# Mutations at the interface between a nanobody and RNA 2',3'-cyclic phosphodiesterase

The nanobody covers a surface formed by a helix and neighbouring β-strands of RNA 2',3'-cyclic phosphodiesterase from Roseobacteraceae. This surface mixes hydrophobic side chains, exposed backbone and charged residues, most of them acidic. All structures and binding effects described here come from computational prediction, and none has been measured.

Target sequence: MRLFVALPLPEEARDALSDLQTGLRVGRQVGADQFHVTLAFFAEVAPQQLADLDAALEEIRAWPFDVAFSGVDIFGGSKPRLVAAMVRPSPELETLHRAVQGAARLAGLRPERQKFKPHVTLARFGARPPAGLADEVQRYLSDTARAEIPGFVAQGITLTRSTLGGGAPVYDDLAVYPFRPLPDGWADL

Starting nanobody: QVQLQESGGGLVQAGGSLRLSCAASGRTSGINWMGWYRQAPGKERELVATIFLDGFEEYADSVRGRFTIARDNAKNTVYLQMNSLNPEDTAVYYCNAKVVDFKEFISDRYWGQGTQVTVSS

Numbering is sequential along each chain and follows no antibody scheme. Mutations always refer to the binder. Each candidate is made from, and compared with, the reference: the best design so far, initially the starting nanobody.

## W33Y/E58V/K98Y

W33Y/E58V/K98Y causes a large predicted loss and is discarded. In the reference, CDR1 Trp33 lies against target Asp54, Leu174 and Ala175, and CDR2 Glu58 touches target Met1 and Pro47. CDR3 Lys98 forms salt bridges with the target's own Asp54 and Glu58. The candidate shrinks an aromatic ring and removes both charges, but it cannot be placed reliably on the target, and no individual mutation can be blamed.

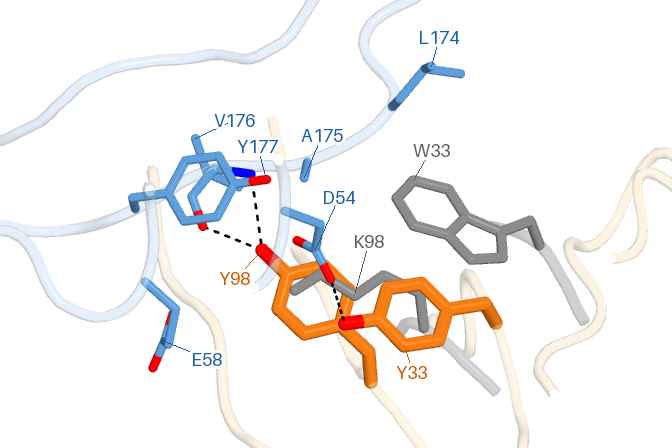
K98Y and W33Y near target Asp54, Glu58, Leu174 and Ala175, with old side chains in gray, new ones in orange and target residues in blue. The close-ups each come from a single predicted structure, whose polar contacts are dashed; a bond that most other predictions lack is treated as absent in the text.

## F105Y

With F105Y, computed binding goes down sharply, so the reference stands. CDR3 Phe105 nestles among target Pro8, Gly156, Thr158, Val176, Tyr177 and Pro178. Of these, tyrosine keeps only Val176 and Pro178, although binder Phe102 newly reaches target Ala175. The added hydroxyl probably fits poorly in this largely nonpolar pocket.

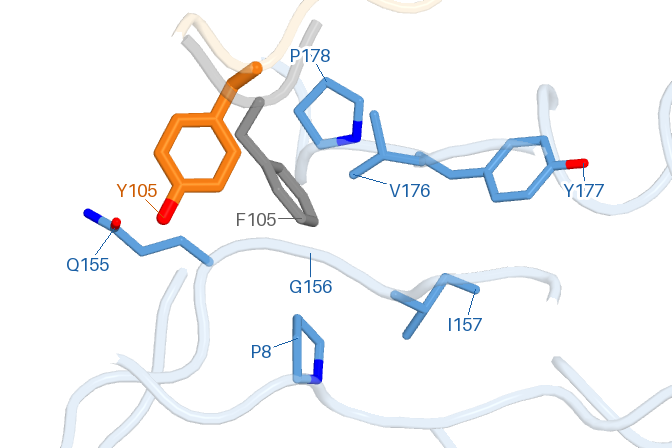
F105Y with target Pro8, Gly156, Val176, Tyr177 and Pro178.

## W33N/F105W/I106P

The W33N/F105W/I106P candidate underperforms badly in silico and is dropped. It replaces the packing ring of CDR1 Trp33 with a small amide and enlarges the ring at CDR3 position 105. It also constrains the backbone at Ile106, which only grazes target Val176. Any of these could disturb the fit, and no dependable model of the complex emerges to distinguish them.

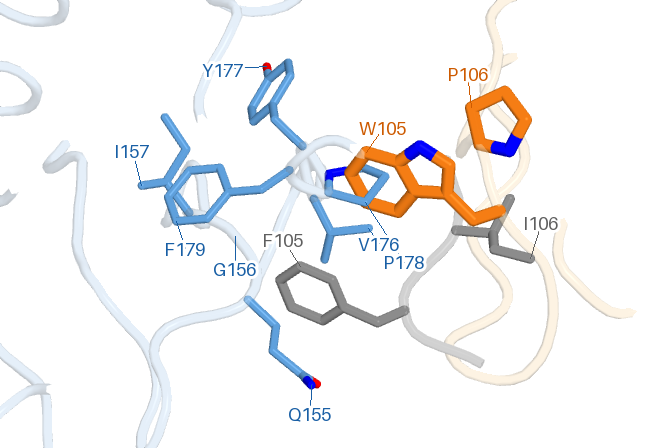
F105W and I106P laid onto the reference pose, near target Gly156, Val176, Tyr177 and Pro178.

## F102H

F102H is predicted to be advantageous and becomes the reference. CDR3 Phe102 rests on target Asp173 and Val176, whereas histidine stays against Asp173 and hydrogen bonds to it. A smaller, polar side chain plausibly suits this acidic neighbour better than a phenyl ring.

Other contacts shift too. Binder Asn32 gains a hydrogen bond to target Asp172, and binder Asp54, in CDR2, no longer lies close to that like charge. Binder Arg109 loses its salt bridge to target Glu58.

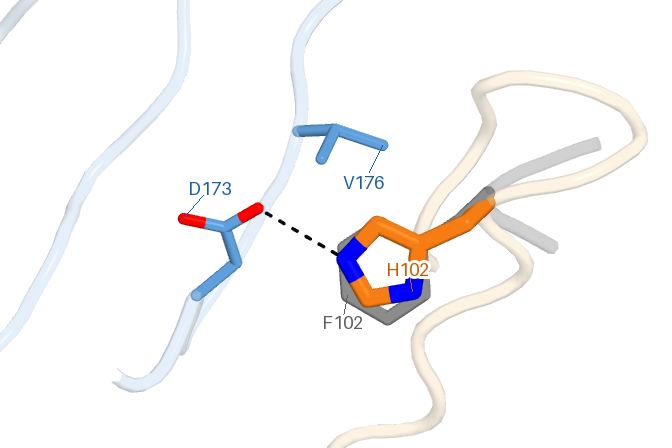
F102H beside target Asp173 and Val176.

## F105Y with His102 present

On the His102 background, F105Y gives a predicted loss and is not kept. Tyrosine retains most of the pocket contacts and hydrogen bonds to the backbone of target Ile157. However, it loses target Thr158, and the bond from binder His102 to target Asp173 disappears. Accommodating the hydroxyl may cost more elsewhere in the loop than the new bond returns.

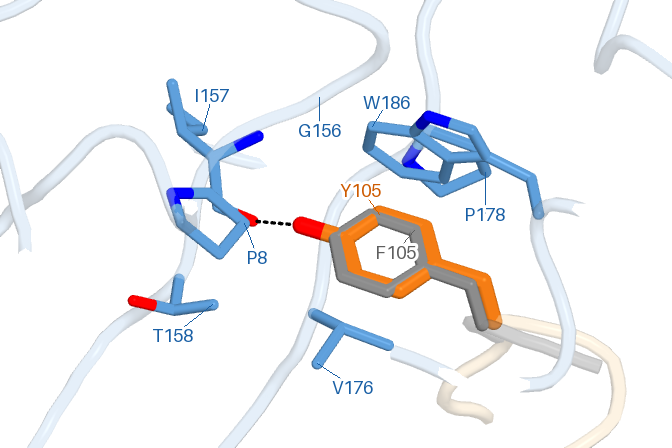
F105Y with target Pro8, Gly156, Ile157, Thr158, Val176 and Pro178.

## F105L

Computed binding falls steeply with F105L, leaving the reference unchanged. Leucine touches target Gln155 and Val176 but gives up Pro8, Gly156, Thr158 and Pro178. In CDR1, Asn32 and Trp33 also lose contacts. Hydrophobicity alone appears insufficient here, probably because a branched side chain cannot fill the space as a flat ring does.

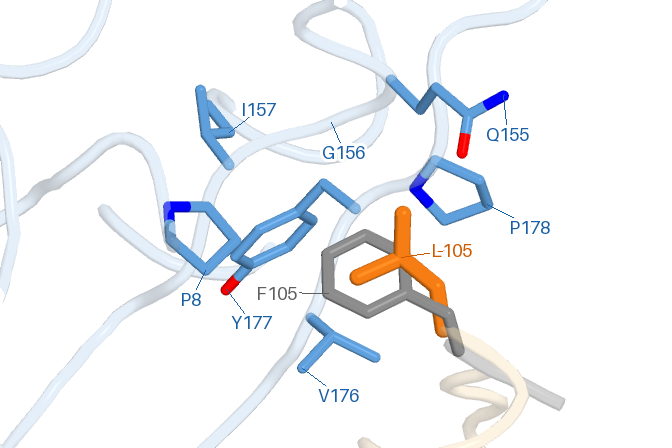
F105L near target Pro8, Gln155, Gly156, Val176 and Pro178.

## H102N

H102N is predicted to be tolerated, with no real change, and histidine stays. Asparagine only brushes target Asp173 and Val176 and lacks the hydrogen bond of His102. Binder Phe105 gains contact with target Ile157, while binder Val100 loses target Val176. The hydrogen bond thus seems dispensable, and the earlier gain may owe more to replacing phenylalanine with something smaller and polar.

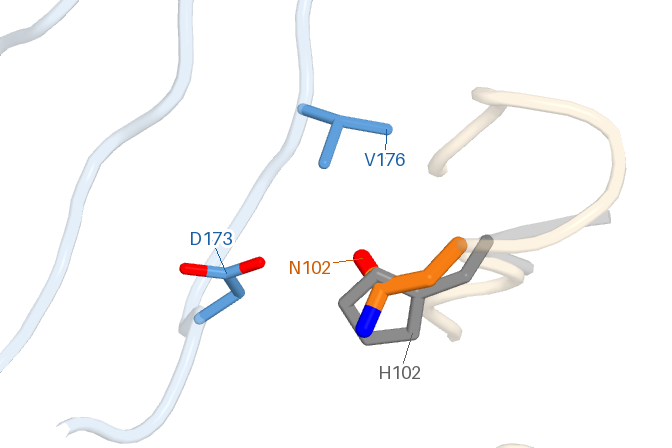
H102N beside target Asp173 and Val176.

## N32A/K98I/V100I

N32A/K98I/V100I outperforms the reference in silico, and all three mutations are carried forward. In CDR1, alanine gives up the hydrogen bonds of Asn32 to target Asp172 and the Asp173 backbone. In CDR3, Ile98 forfeits the lysine's salt bridge to target Asp54 and makes only marginal contact with Leu174. Ile100 extends along target Asp173, Leu174, Ala175 and Val176, where valine reached only Val176.

The gain comes despite these lost polar contacts and the renewed proximity of binder Asp54 to target Asp172. Nonpolar side chains may be cheaper to bury here, but this candidate does not separate the mutations' contributions.

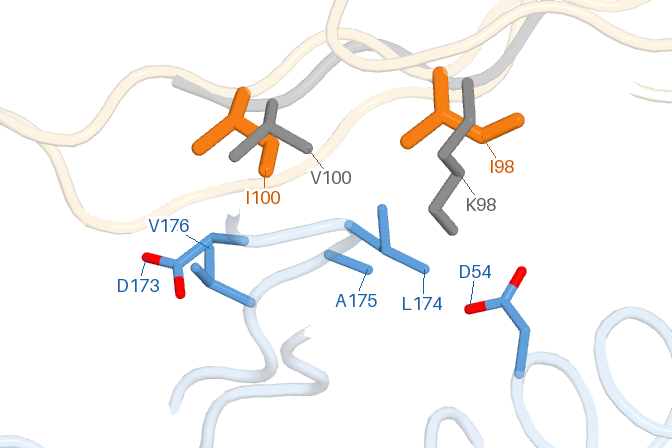
V100I and K98I near target Asp54, Asp173, Leu174, Ala175 and Val176.

## F56T/Y59F/S107Y

F56T/Y59F/S107Y is predicted to be severely damaging and is set aside. In the reference CDR2, Phe56 leans on target Arg161 and Tyr59 skims target Pro47. CDR3 Ser107 sits against target Ala175 and Val176, hydrogen bonding to the latter's backbone. A tyrosine could crowd that close approach, but the candidate has no trustworthy pose and the mutations are not separated.

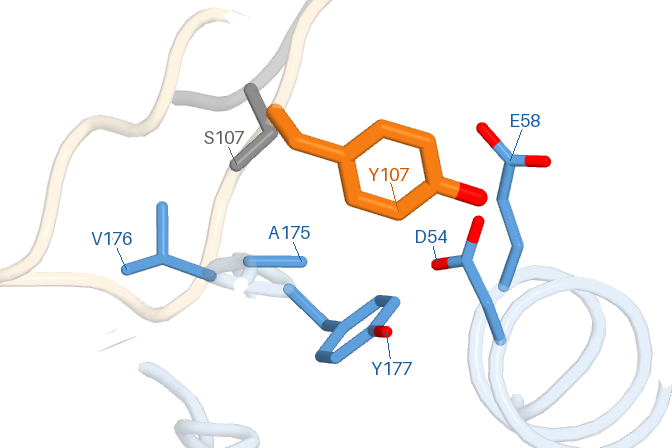
S107Y laid onto the reference pose, near target Ala175, Val176 and Tyr177.

## I100R

A large predicted loss follows I100R, and isoleucine is retained. Arginine forms a salt bridge with target Asp172 and a hydrogen bond to the Asp173 backbone, and binder Asp54 is no longer close to Asp172. Yet the packing of Ile100 on target Leu174, Ala175 and Val176 is gone. Nonpolar cover of this strand appears to matter more than charge pairing.

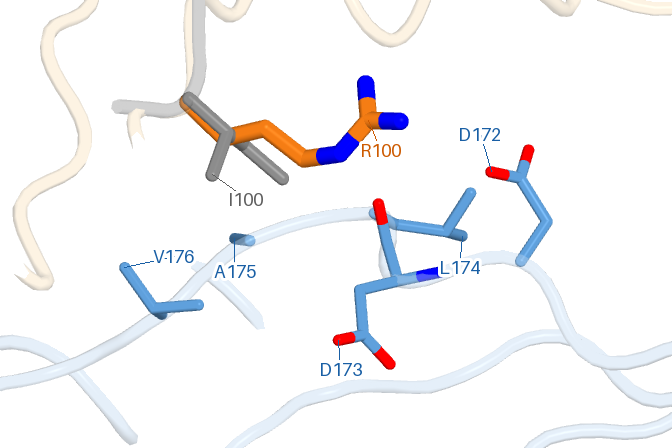
I100R along target Asp172, Asp173, Leu174, Ala175 and Val176.

## F56G

Computed binding goes up with F56G, which becomes the reference. The Phe56 ring in CDR2 lies against target Arg161, while glycine scarcely reaches it, and no new contact appears. The contacts do not explain the gain. Glycine might let the loop adopt a more comfortable backbone conformation.

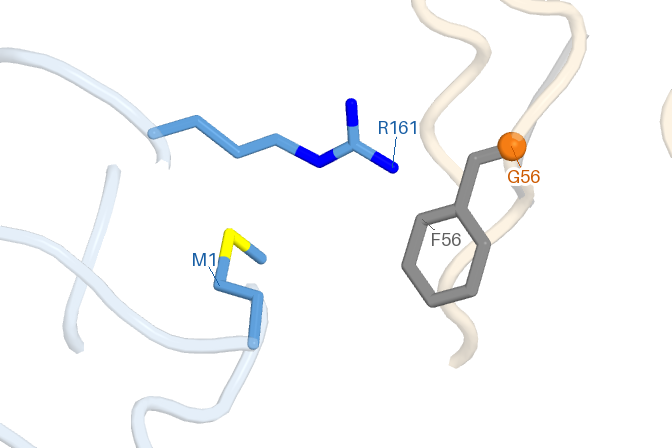
F56G near target Met1 and Arg161.

## I106L

I106L leaves computed binding essentially unchanged and is not adopted. CDR3 Ile106 makes only glancing contact with target Val176, and leucine is similarly distant from Val176 and Pro178. Exchanging similar side chains probably matters little at this peripheral position.

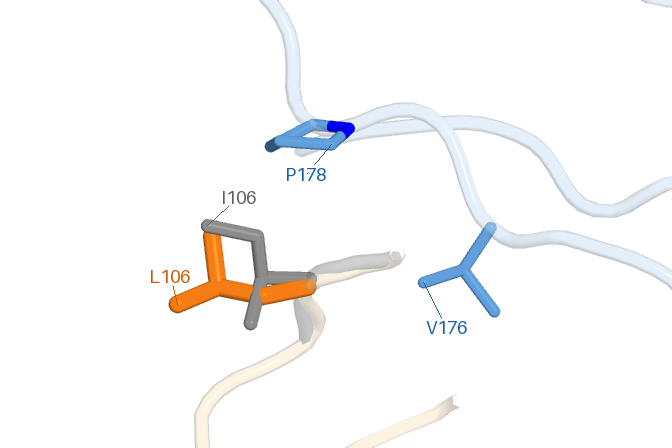
I106L near target Val176 and Pro178.

## I98P/I100F/R109F

For I98P/I100F/R109F, the predicted loss is large and the reference holds. All three sites lie in CDR3. Proline could distort the backbone at the base of the loop, and phenylalanine adds bulk where Ile100 already meets the target strand. R109F removes the arginine that forms salt bridges with target Asp54 and Glu58. The modelled placement is too uncertain to show which change matters.

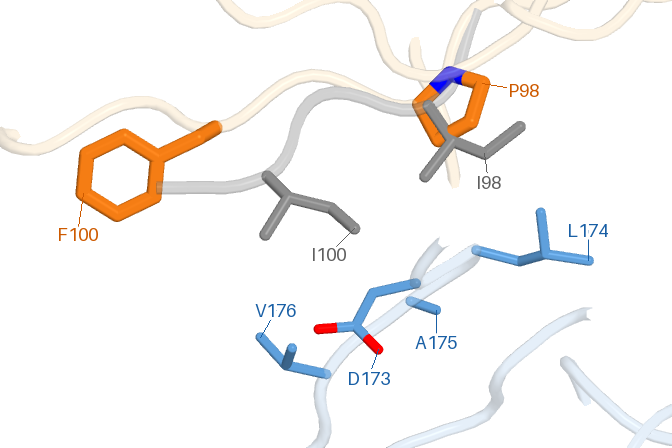
I100F and I98P laid onto the reference pose, near target Asp173, Leu174, Ala175 and Val176.

## F52L

F52L underperforms in silico, so phenylalanine stays. CDR2 Phe52 spans target Met1, Leu50, Arg161 and Leu174. Leucine keeps Arg161 and Leu174 but falls short of Met1 and Leu50, suggesting that the larger ring is needed to cover this hydrophobic patch.

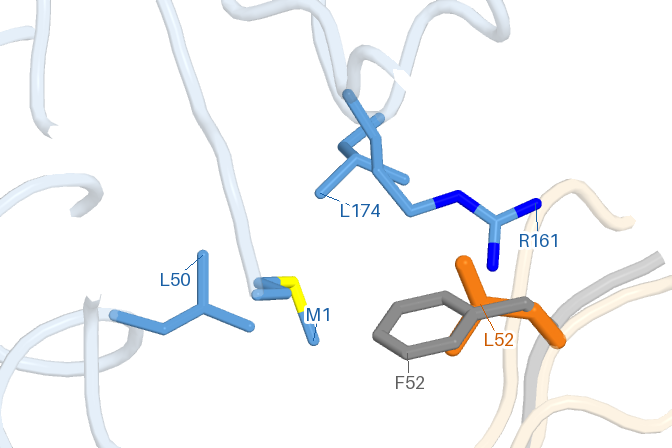
F52L with target Met1, Leu50, Arg161 and Leu174.

## F105V

The prediction for F105V is a loss, and it is not carried forward. Phe105 in the reference contacts target Pro8, Gly156 through Thr158, and Val176 through Pro178. Valine reaches only Val176. Like leucine, it probably leaves too much of the pocket empty.

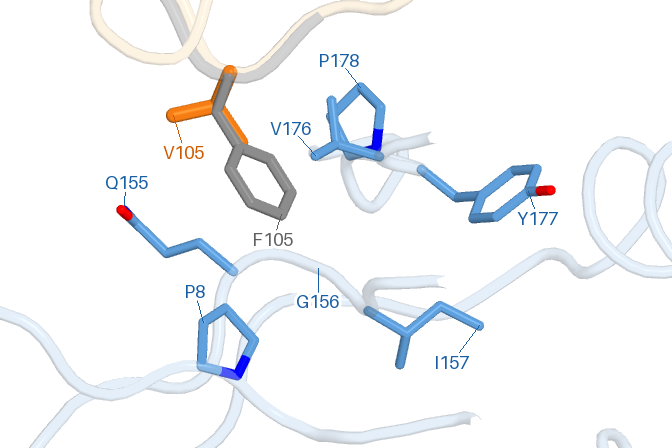
F105V near target Pro8, Gly156, Ile157, Val176, Tyr177 and Pro178.

## Y59R

Y59R is neutral in silico, and the reference keeps tyrosine. Both side chains at this CDR2 position lie at the fringe of target Pro47. The added charge finds no partner on the target, which likely explains its lack of effect.

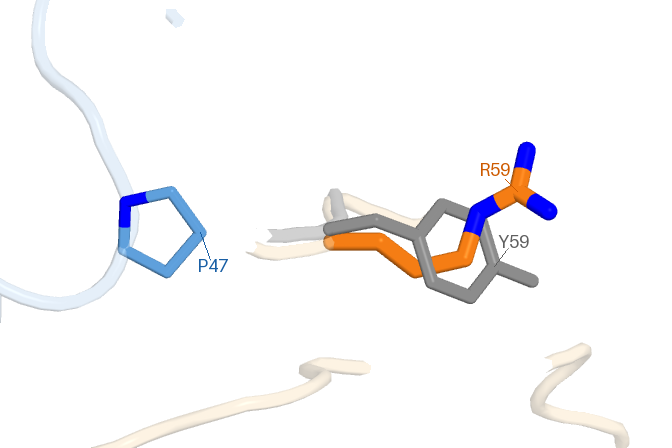
Y59R near target Pro47.

## I100V

Reverting with I100V is predicted to be tolerated without a gain, so Ile100 remains. Valine loses target Asp173 and Leu174 but still covers Ala175 and Val176, which appears sufficient. The earlier predicted gain from N32A/K98I/V100I therefore probably owes more to N32A, K98I or both than to the extra reach of isoleucine.

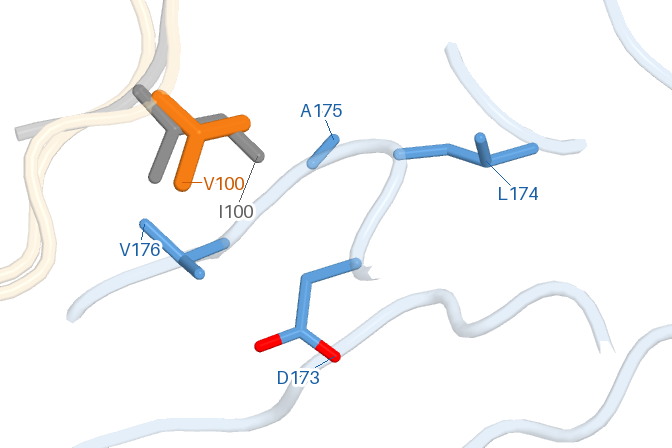
I100V along target Asp173, Leu174, Ala175 and Val176.

## The resulting design

The best design overall carries N32A/F56G/K98I/V100I/F102H. It outperforms the starting nanobody in silico by a wide margin, and its interface is modelled with confidence.

Final sequence: QVQLQESGGGLVQAGGSLRLSCAASGRTSGIAWMGWYRQAPGKERELVATIFLDGGEEYADSVRGRFTIARDNAKNTVYLQMNSLNPEDTAVYYCNAIVIDHKEFISDRYWGQGTQVTVSS

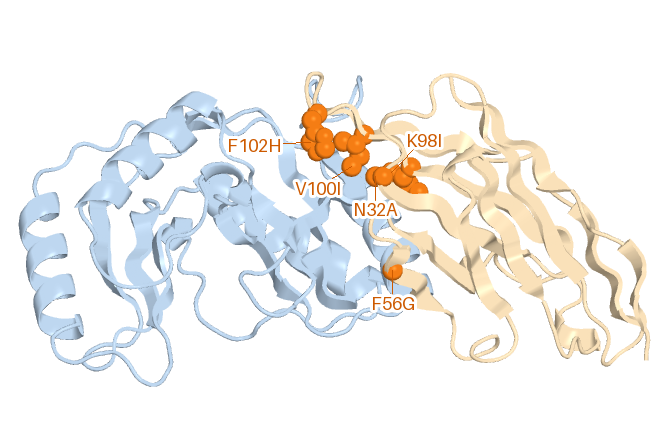
The final complex, with the target in pale blue, the binder in pale orange and side chains that differ from the start as orange spheres.

## What the predictions favor on this target

The predictions favor close nonpolar packing on and around the target strand from Asp173 to Pro178. Binder position 105 is best served by phenylalanine, as tyrosine, leucine and valine all lower computed binding. Position 100 suits isoleucine or valine over target Ala175 and Val176. Position 52 prefers phenylalanine to leucine for reaching target Met1 and Leu50.

Binder Trp33 against target Leu50 and Leu174, Ser107 at the Val176 backbone, and Arg109 beside target Asp54 and Glu58 also carry the modelled interface. They are mutated only in combinations, all with large predicted losses, so keeping them is prudent although their individual importance is unresolved. Binder Asp54, paired with target Arg161, and framework Tyr37 and Leu47, on the target helix, remain untested.

At the edges, the predictions favor histidine or asparagine at binder position 102 and glycine at 56. Ala32 and Ile98 are supported only in combination, while positions 59 and 106 accept the single substitutions tried. The main thing to avoid is trading packing at positions 100 and 105 for polar contacts, since neither an added salt bridge nor an added hydrogen bond makes up the predicted loss.